# Substitutions in a minibinder against a halobacterial output domain

The surface covered by the binder combined a hydrophobic patch, a loop with accessible backbone groups, and charged side chains of both signs. It belonged to a halobacterial output domain-containing protein from Haloferacales, and the binder was a largely helical miniprotein of 78 residues.

Target sequence: MTNSKVRDGRVAAQIQRTHVGGYQTSCGTEKPSTAVVLAVAKIIGTDPLALPQLAGTIDPDALDSIITNGDGDAQVTFGYASCDITVTNDKEIRIITNSE

Starting binder: SFREAAVAELRELAKRLSDDEIEDFILDFHIRNPDMPPLNGPFESVEEMVEEVIKAVAENPEVYREFRRALKERIRRR

Computed backbone of the complex, before any changes:
């Protein structure tokens, strides 16, 4: 791609690989719900629009509310797009891929 | 046909937003609407992505109505 305005889309914050199949990133400036989708898309190597809708798995507004407004110990764990996702109240995201 | 009219209308509405605004809207709609059909990228341009989204949304009247409603609201809030 040489066009400067081709679709780059929103991209995940920098993702650290922690171990085989394990990844960690942060929400950056994104809502937790958005950050999860962007991170999983990056890890899998697909367009975010090709993923299952997050709302089919967990309520995105509820996730955002719990993490943004929760006590200092809040954390939410759920399965999404064949990954195990943990989001913590310090806006860190841990992702474990189930088949890779 | 319904689909053709829906596509034409959504194209005109989408032109009212910048590339960044329409990308943000579409991603948010996809995240929050479980009936949104999946789309296979990659897309080479924002224009291509928007066209494919509009065509997919127009296939389902219920998705179309919610997409149209939400898009109009986004335009109004600019």
């Amino acid at each position: 791609m040489t066009n400067s305005k081709v679709r780059d889309g929103r991209v995940a914050a920098q993702i650290q690989r922690t171990h085989v199949g394990g990844y960690q990133t942060s929400c950056g400036t994104e809502k937790p719900s958005t950050a999860v989708v962007l991170a999983v898309a990056k890890i899998i190597g697909t367009d975010p629009l090709a993923l299952p809708q997050l709302a089919g798995t967990i309520d995105p507004d509820a996730l955002d509310s719990i993490i943004t407004n929760g006590d200092g110990d809040a954390q939410v764990t759920f399965g999404y797009a064949s990954c195990d996702i943990t989001v913590t109240n310090d806006k860190e995201i841990r992702i474990i891929t189930n088949s890779e | 046909s319904f689909r053709e009219a829906a596509v034409a209308e959504l194209r005109e509405l989408a032109k009212r937003l910048s590339d960044d605004e329409i990308e943000d809207f579409i991603l948010d709609f996809h995240i929050r609407n479980p009936d949104m059909p999946p789309l296979n990228g990659p897309f080479e341009s924002v224009e291509e992505m928007v066209e494919e989204v509009i065509k997919a949304v127009a296939e389902n009247p219920e998705v179309y109505r919610e997409f149209r409603r939400a898009l109009k609201e986004r335009i109004r809030r600019r």

All structures, and all verdicts on whether binding rose, fell or held steady, came from computation rather than measurement. At each step a script made substitutions in the current lead, the best design up to that point. Substituted residues always belong to the binder.

## Step 1: Ile31Phe + Pro34Ser + Phe43Arg

Ile31, in helix 2, nestled among target Thr34, Val37, Leu54 and Pro60. In the following loop, Pro34 rested on target Ala55 and Phe43 on target Asp47. The calculation strongly disfavored the combination. Phe31 still reached the same patch and Arg43 formed a salt bridge with Asp47, but Ser34 only grazed the target. A bulky ring at 31 or a looser loop without proline may have been responsible.

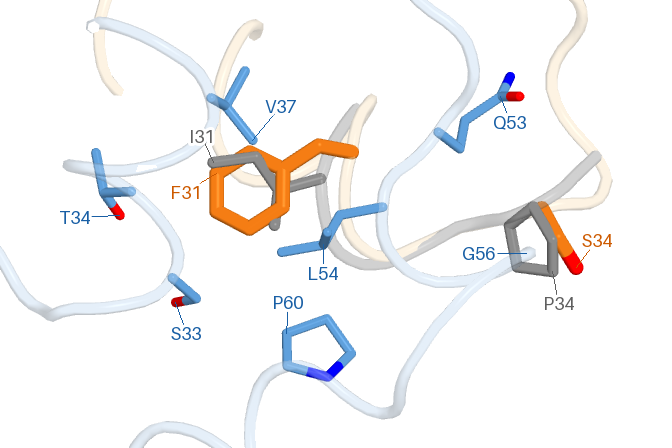
Ile31Phe and Pro34Ser near target Thr34, Val37, Leu54 and Pro60, with old side chains gray, new ones orange and target residues blue. Only one of the repeated predictions is pictured each time, with dashes for its possible hydrogen bonds; the text follows the consensus of the predictions, so the two can differ.

## Step 2: Ile31Glu + Asn33Leu + Pro34Arg

Ile31 occupied the hydrophobic patch, loop residue Asn33 brushed target Gln53 and Ala55, and Pro34 lay against that alanine. These substitutions were predicted to be very harmful. The binder could no longer be placed reliably, plausibly because burying a carboxylate among nonpolar side chains is costly, although the loop changes may have contributed.

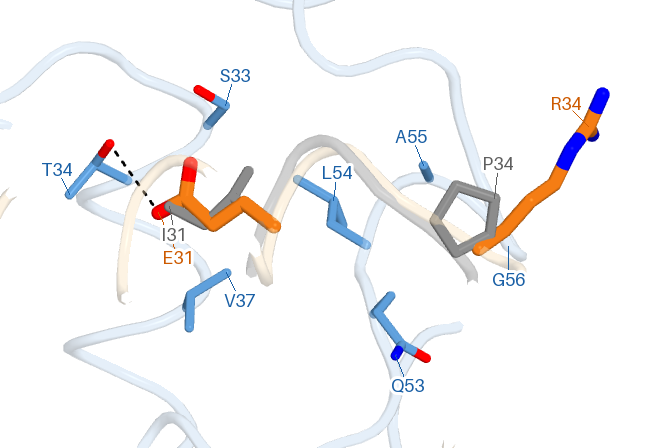
Ile31Glu and Pro34Arg with target Thr34, Val37, Leu54 and Ala55.

## Step 3: Glu23Asp + Ile26Trp + Met36Leu

In helix 2, Glu23 formed a salt bridge with target Arg7 and Ile26 leaned on target Leu49. Loop residue Met36 lay against target Gln53 and hydrogen-bonded to it through its backbone. The set was heavily disfavored. The shorter Asp23 traded the salt bridge for contact with target Val6, Trp26 hardly reached Leu49, and Leu36 kept only the backbone bond. Any of these losses could have mattered.

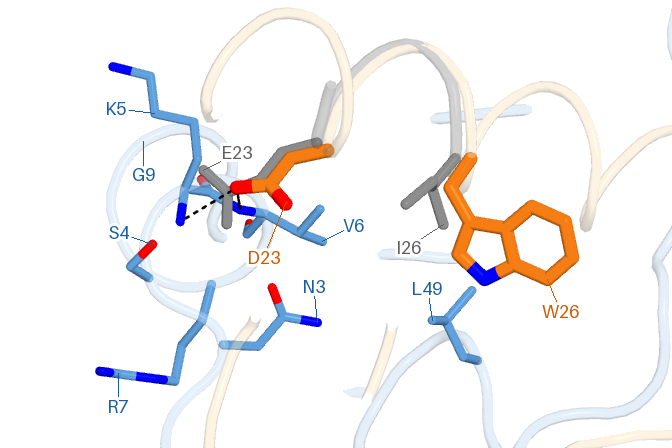
Glu23Asp and Ile26Trp with target Val6, Arg7 and Leu49.

## Step 4: Asp19Pro + Arg32Gln + Leu39Tyr

In helix 2, Asp19 had no lasting target contact, while Arg32 paired with target Asp61 and Asp64, hydrogen-bonded to Ser33 and touched Pro60. Loop residue Leu39 bonded backbone to backbone with target Leu49 and Ala50. The change was predicted to be harmful. Gln32 still touched Pro60 and hydrogen-bonded to Asp61, but a neutral amide cannot form salt bridges. Tyr39 touched Leu49 without the backbone bonds. Both losses were plausible causes, as was proline in a helix.

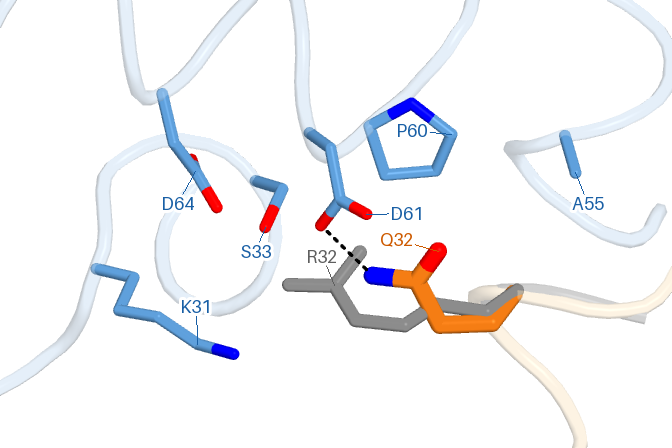
Arg32Gln with target Ser33, Pro60, Asp61 and Asp64.

## Step 5: Ile26Tyr + Met49Ile + Val53Ile

Ile26 pressed against target Leu49. From helix 3, binder Met49 touched that leucine and target Arg7, while Val53 just reached the leucine. The calculation disfavored this variant by a wide margin. Each new side chain only skimmed Leu49, suggesting that the fit around it depended on shape as well as hydrophobicity.

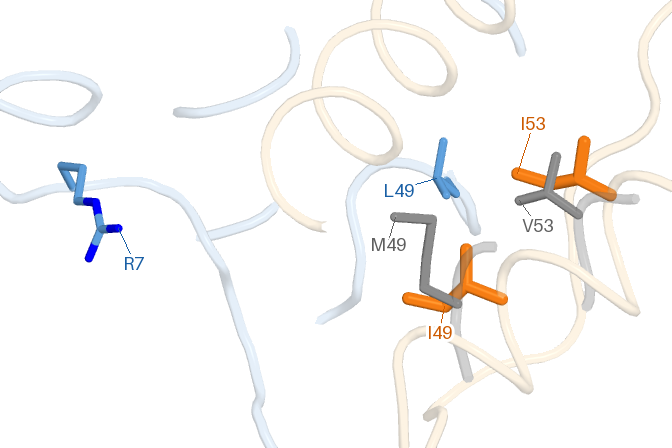
Met49Ile and Val53Ile with target Arg7 and Leu49.

## Step 6: Glu44Asp

Loop residue Glu44 made glancing contact with target Val6. Shortening it was predicted to be harmless but brought no gain, so it was not kept. Asp44 brushed target Lys5 and Val6; with the charge preserved at a peripheral site, there was probably little to disturb.

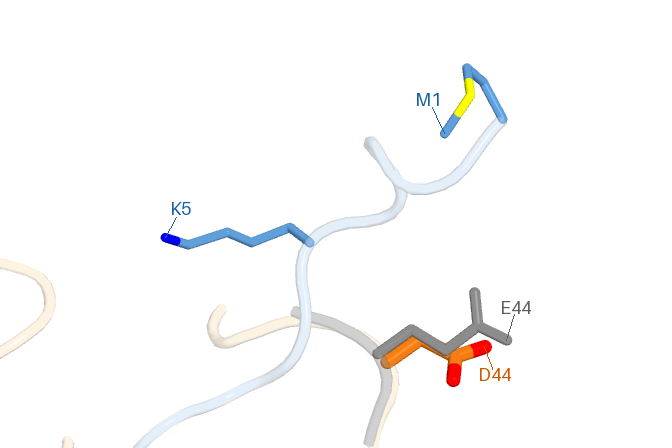
Glu44Asp with target Met1 and Lys5.

## Step 7: Ile31Tyr + Asn33Tyr + Pro38His

Ile31 sat in the hydrophobic patch. In the loop, Asn33 lightly touched target Gln53 and Ala55, and Pro38 grazed target Leu49 and Gln53. The predicted harm was large, and no dependable model of the complex emerged. As in step 1, an aromatic ring may have suited position 31 poorly, but its effect was not isolated.

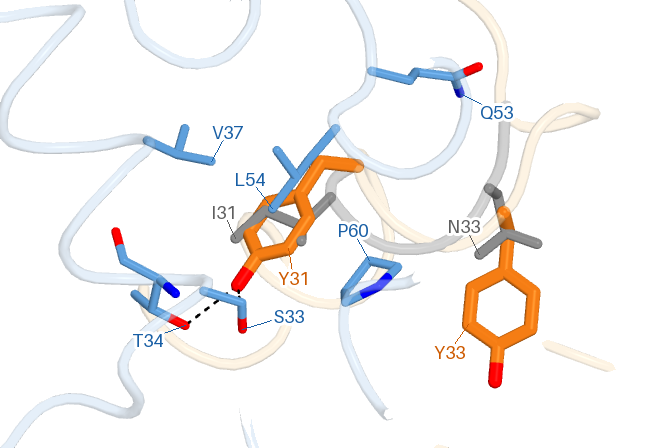
Ile31Tyr and Asn33Tyr with target Thr34, Val37, Gln53 and Leu54.

## Step 8: Phe43Arg

Phe43 lay against target Asp47. On its own, this substitution was neither favored nor disfavored, and the starting design remained the current lead. Arg43 formed a salt bridge with Asp47, apparently an even trade for the ring's packing. This pointed to the changes at 31 and 34 as the likelier trouble in step 1.

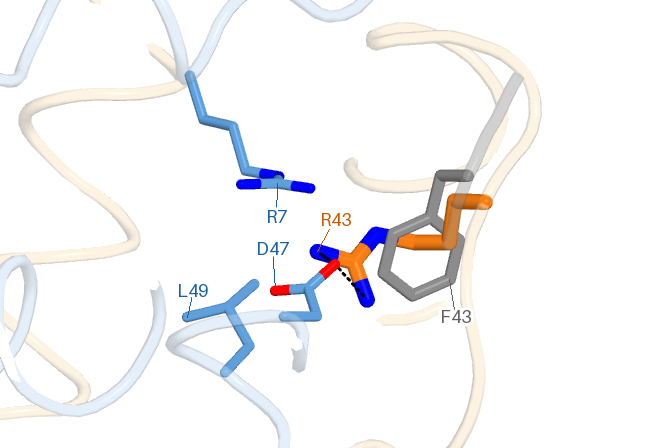
Phe43Arg with target Arg7, Asp47 and Leu49.

## Step 9: Pro38Gln

Pro38 had only marginal contact with target Leu49 and Gln53. The calculation favored glutamine, and this variant became the current lead. Gln38 hydrogen-bonded to the backbone of target Ala50 and Leu51 and lay along both residues and Pro52. Binder Ile31 also gained contact with target Ser33. Unlike proline, glutamine has a flexible arm ending in hydrogen-bonding groups, which probably let it engage the open backbone of the target loop.

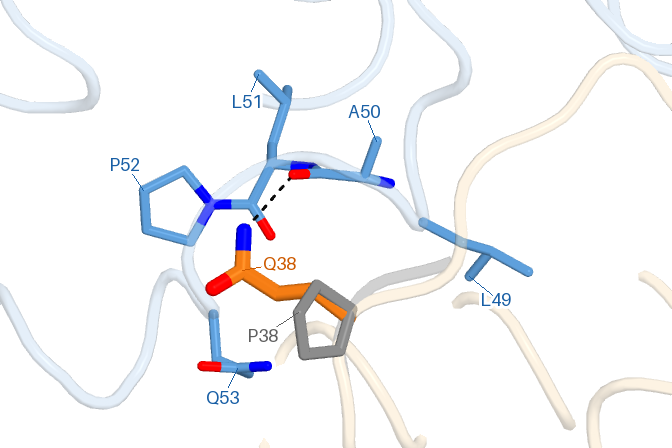
Pro38Gln with target Ala50, Leu51 and Pro52.

## Step 10: Met36Val

In the current lead, Met36 held target Gln53 only through a backbone hydrogen bond. Valine was predicted to be harmless and was not adopted. It kept the bond and added packing against Gln53, while binder Ile31 lost touch with target Ser33, and binder Leu39 its packing on target Leu49. A bond made by the backbone presumably depended little on the side chain.

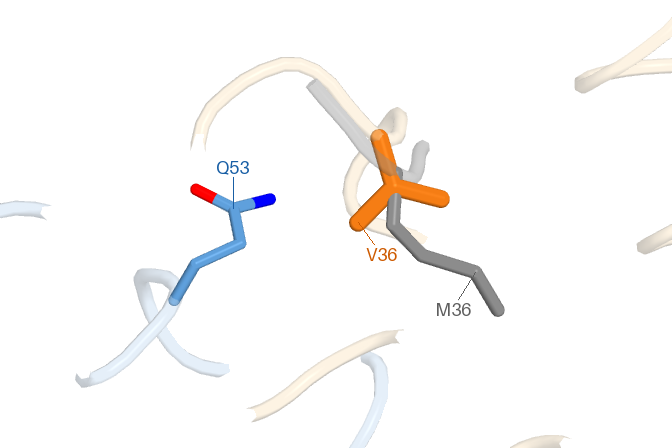
Met36Val with target Gln53.

## Step 11: Asp20Tyr + Leu27Trp + Ile31Trp

Along helix 2, Asp20 had no persistent partner, Leu27 rested on target Leu38, and Ile31 filled the hydrophobic patch. This trio was strongly disfavored by the calculation. The binder's placement became too uncertain to read contacts from. Tryptophans on successive turns of the binding face may have been too bulky for the helix to settle.

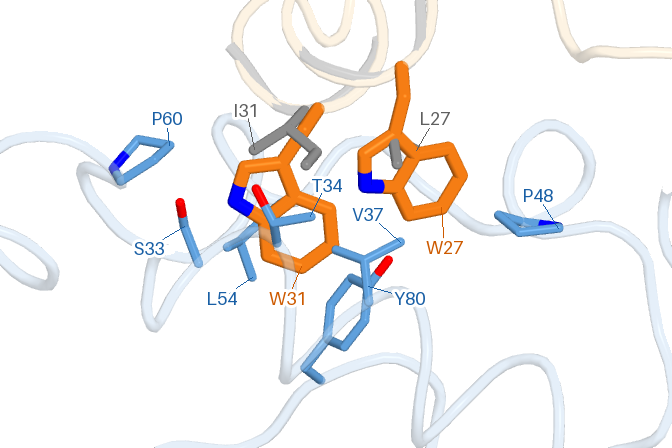
Ile31Trp and Leu27Trp, overlaid on the earlier design's pose, with target Thr34, Val37, Leu54 and Pro60.

## Step 12: Ile31Met

Ile31 contacted target Ser33, Thr34, Val37, Leu54 and Pro60, and its backbone bonded to that of Ala55. Methionine was predicted to be harmful. It added a backbone bond to Leu54 but lost Pro60. Binder His30 exchanged its hydrogen bonds to target Pro48 and Leu51 for others to Leu49 and Gln53, and binder Arg32 lost its bond to Ser33. The patch seemed to prefer isoleucine's compact, branched shape, consistent with every earlier variant at this position.

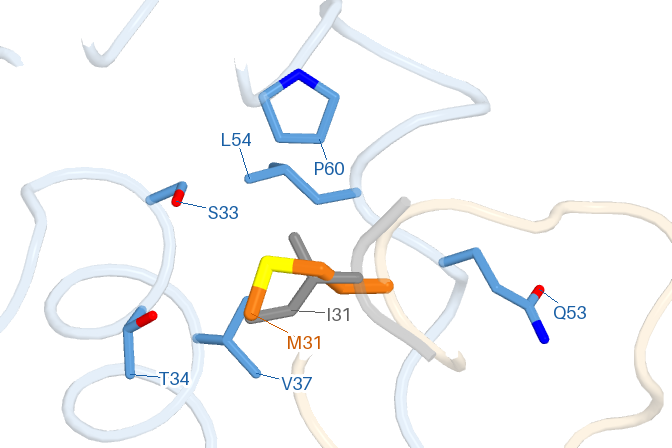
Ile31Met with target Ser33, Thr34, Val37, Leu54 and Pro60.

## Step 13: Glu23Leu

Glu23 lay against target Arg7 and paired with its charge. The calculation was indifferent to leucine, so the current lead stood. Leu23 gave up the salt bridge and touched target Val6 instead. The ion pair therefore looked dispensable, which shifted suspicion in step 3 toward the substitutions at 26 and 36.

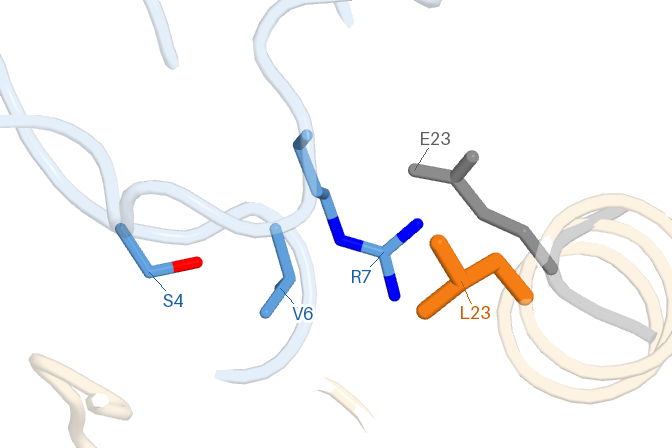
Glu23Leu with target Ser4, Val6 and Arg7.

## Step 14: Asn33Gln + Pro42Tyr + Val53Trp

Asn33 skimmed target Gln53 and Ala55, loop residue Pro42 had no stable contact, and Val53 grazed target Leu49. Together the substitutions were disfavored. Tyr42 gained a hydrogen bond to target Thr46, while Gln33 and Trp53 stayed marginal. Elsewhere, binder Leu27, His30 and Ile31 lost contacts with target Leu38, Pro48 and Ser33, respectively. The larger side chains may have shifted helix 2 at a cost that the new bond could not repay.

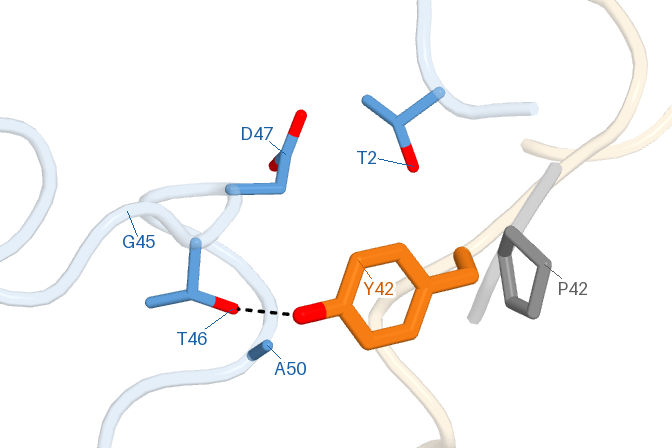
Pro42Tyr, with the old binder overlaid on the new pose, near target Thr2, Thr46 and Asp47.

## Step 15: Met36Phe

Met36 offered its backbone to target Gln53. Phenylalanine was predicted to be neither helpful nor harmful and was not carried forward. The hydrogen bond survived, although binder Leu39 no longer lay against target Leu49. Tolerance of both valine and phenylalanine suggested that position 36 worked mainly through its main chain.

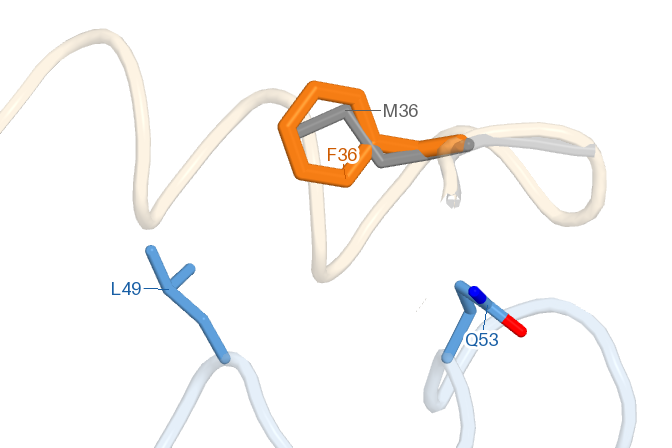
Met36Phe with target Leu49 and Gln53.

## Step 16: Leu39Trp

Leu39 touched target Leu49 and bonded to the backbone of that residue and Ala50. The calculation disfavored tryptophan. Trp39 retained all these interactions, so its own contacts did not explain the result. Binder His30 lost its bond to target Pro48 and binder Ile31 its contact with target Ser33, perhaps reflecting a small displacement by the larger ring.

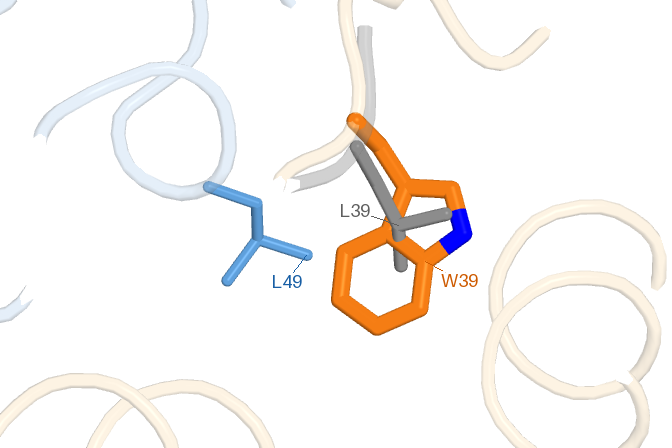
Leu39Trp with target Leu49.

## Step 17: Glu23Ile + Gln38Pro + Ala70Arg

Glu23 paired with target Arg7, Gln38 engaged the target loop from Ala50 to Pro52, and Ala70 in helix 4 had no regular contact. The combination was predicted to be harmful. Neither Ile23 nor Arg70 held on to the target, and Pro38 lost glutamine's hydrogen bonds and packing. Undoing step 9 was the likeliest cause.

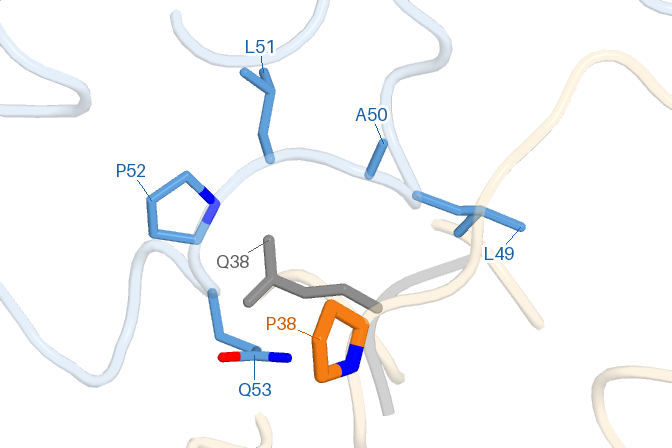
Gln38Pro with target Ala50, Leu51 and Pro52.

## Step 18: Glu23Ala + Met49Glu + Asn60Asp

Glu23 supplied the salt bridge to target Arg7, binder Met49 rested on target Leu49, and loop residue Asn60 had no sustained contact. The calculation favored the set, and all three substitutions entered the current lead.

Glu49 took over the salt bridge to Arg7 and touched target Val6 and Leu49, despite lying near the like charge of target Asp47. Ala23 still touched Arg7 and made a backbone hydrogen bond to it, while Asp60 remained unengaged. Binder Phe43 gained backbone hydrogen bonds to target Ser4 and Lys5. Moving the acid to helix 3 may have drawn in the target's N-terminal segment, although no substitution here was tested alone.

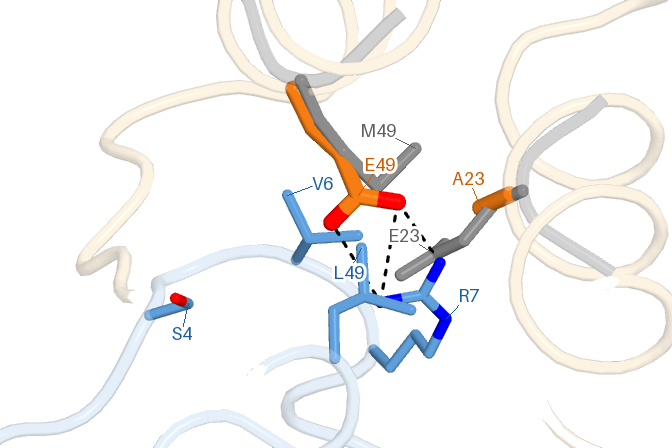
Met49Glu and Glu23Ala with target Ser4, Val6, Arg7 and Leu49.

## Step 19: Pro34Asn + Leu39Gly + Asn40Thr

In the loop, Pro34 rested on target Ala55, Leu39 held target Leu49 and Ala50, and Asn40 brushed target Asp47 and Ala50. The predicted effect was harmful. Asn34 shifted to target Gly56, Gly39 kept only the backbone bond to Leu49, and Thr40 had no lasting contact. Binder Gln38 also lost its packing against Ala50. Removing the leucine side chain and making the loop more flexible may both have contributed.

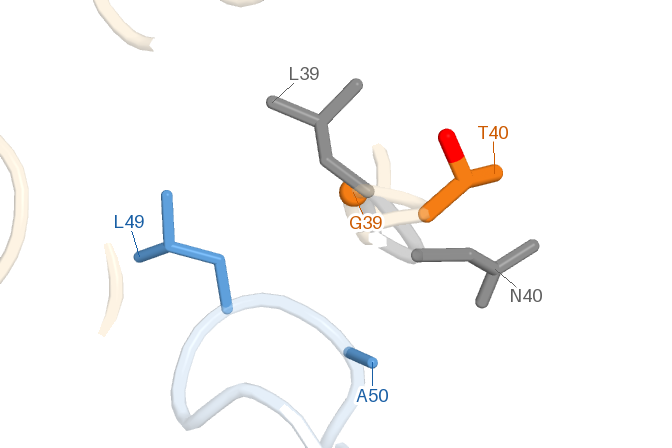
Leu39Gly and Asn40Thr with target Leu49 and Ala50.

## The resulting design

The best design was the lead from step 18, carrying Glu23Ala + Pro38Gln + Met49Glu + Asn60Asp. The calculation strongly favored it over the starting binder, and its interface was predicted with confidence.

Final binder: SFREAAVAELRELAKRLSDDEIADFILDFHIRNPDMPQLNGPFESVEEEVEEVIKAVAEDPEVYREFRRALKERIRRR

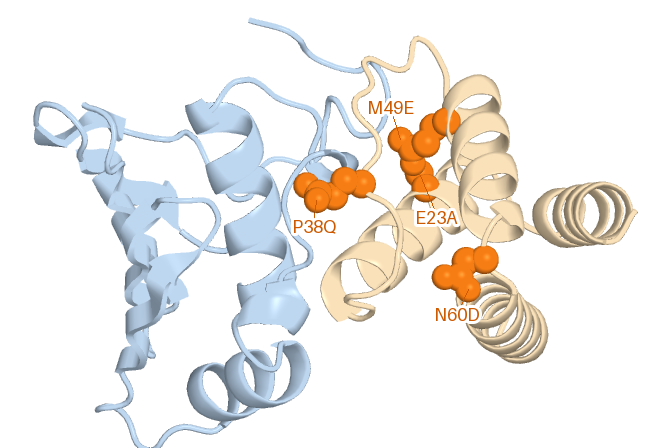
The whole final complex, with the target pale blue, the binder pale orange and side chains that differ from the start as orange spheres.

## What this target wants from a binder

The predictions favored a core of moderately sized aliphatic side chains on helix 2: Ile26 against target Leu49, Leu27 against target Leu38, and Ile31 in the patch formed by target Thr34, Val37, Leu54 and Pro60. The evidence was clearest for Ile31, where even methionine was disfavored. Beside it, the favored models had binder His30 bonding to the target backbone and a positive Arg32 facing target Asp61 and Asp64, though neither was changed alone.

In the binder's loop, the predictions favored hydrogen bonds to the target backbone from Leu49 to Leu51, made by a glutamine side chain at 38 and the main chain of a leucine at 39. Near target Arg7, the preferred design combined glutamate at binder position 49 with alanine at 23. Binder positions 23, 36, 43 and 44 tolerated the single substitutions tried.

The predictions argued against proline at 38 and tryptophan at 39. They also disfavored combinations that put aromatic rings at 26, 27 or 31, a charge at 31, or another residue in place of Pro34. A new hydrogen bond or salt bridge did not by itself improve predicted binding, and both favored steps added contacts while leaving the aliphatic core intact.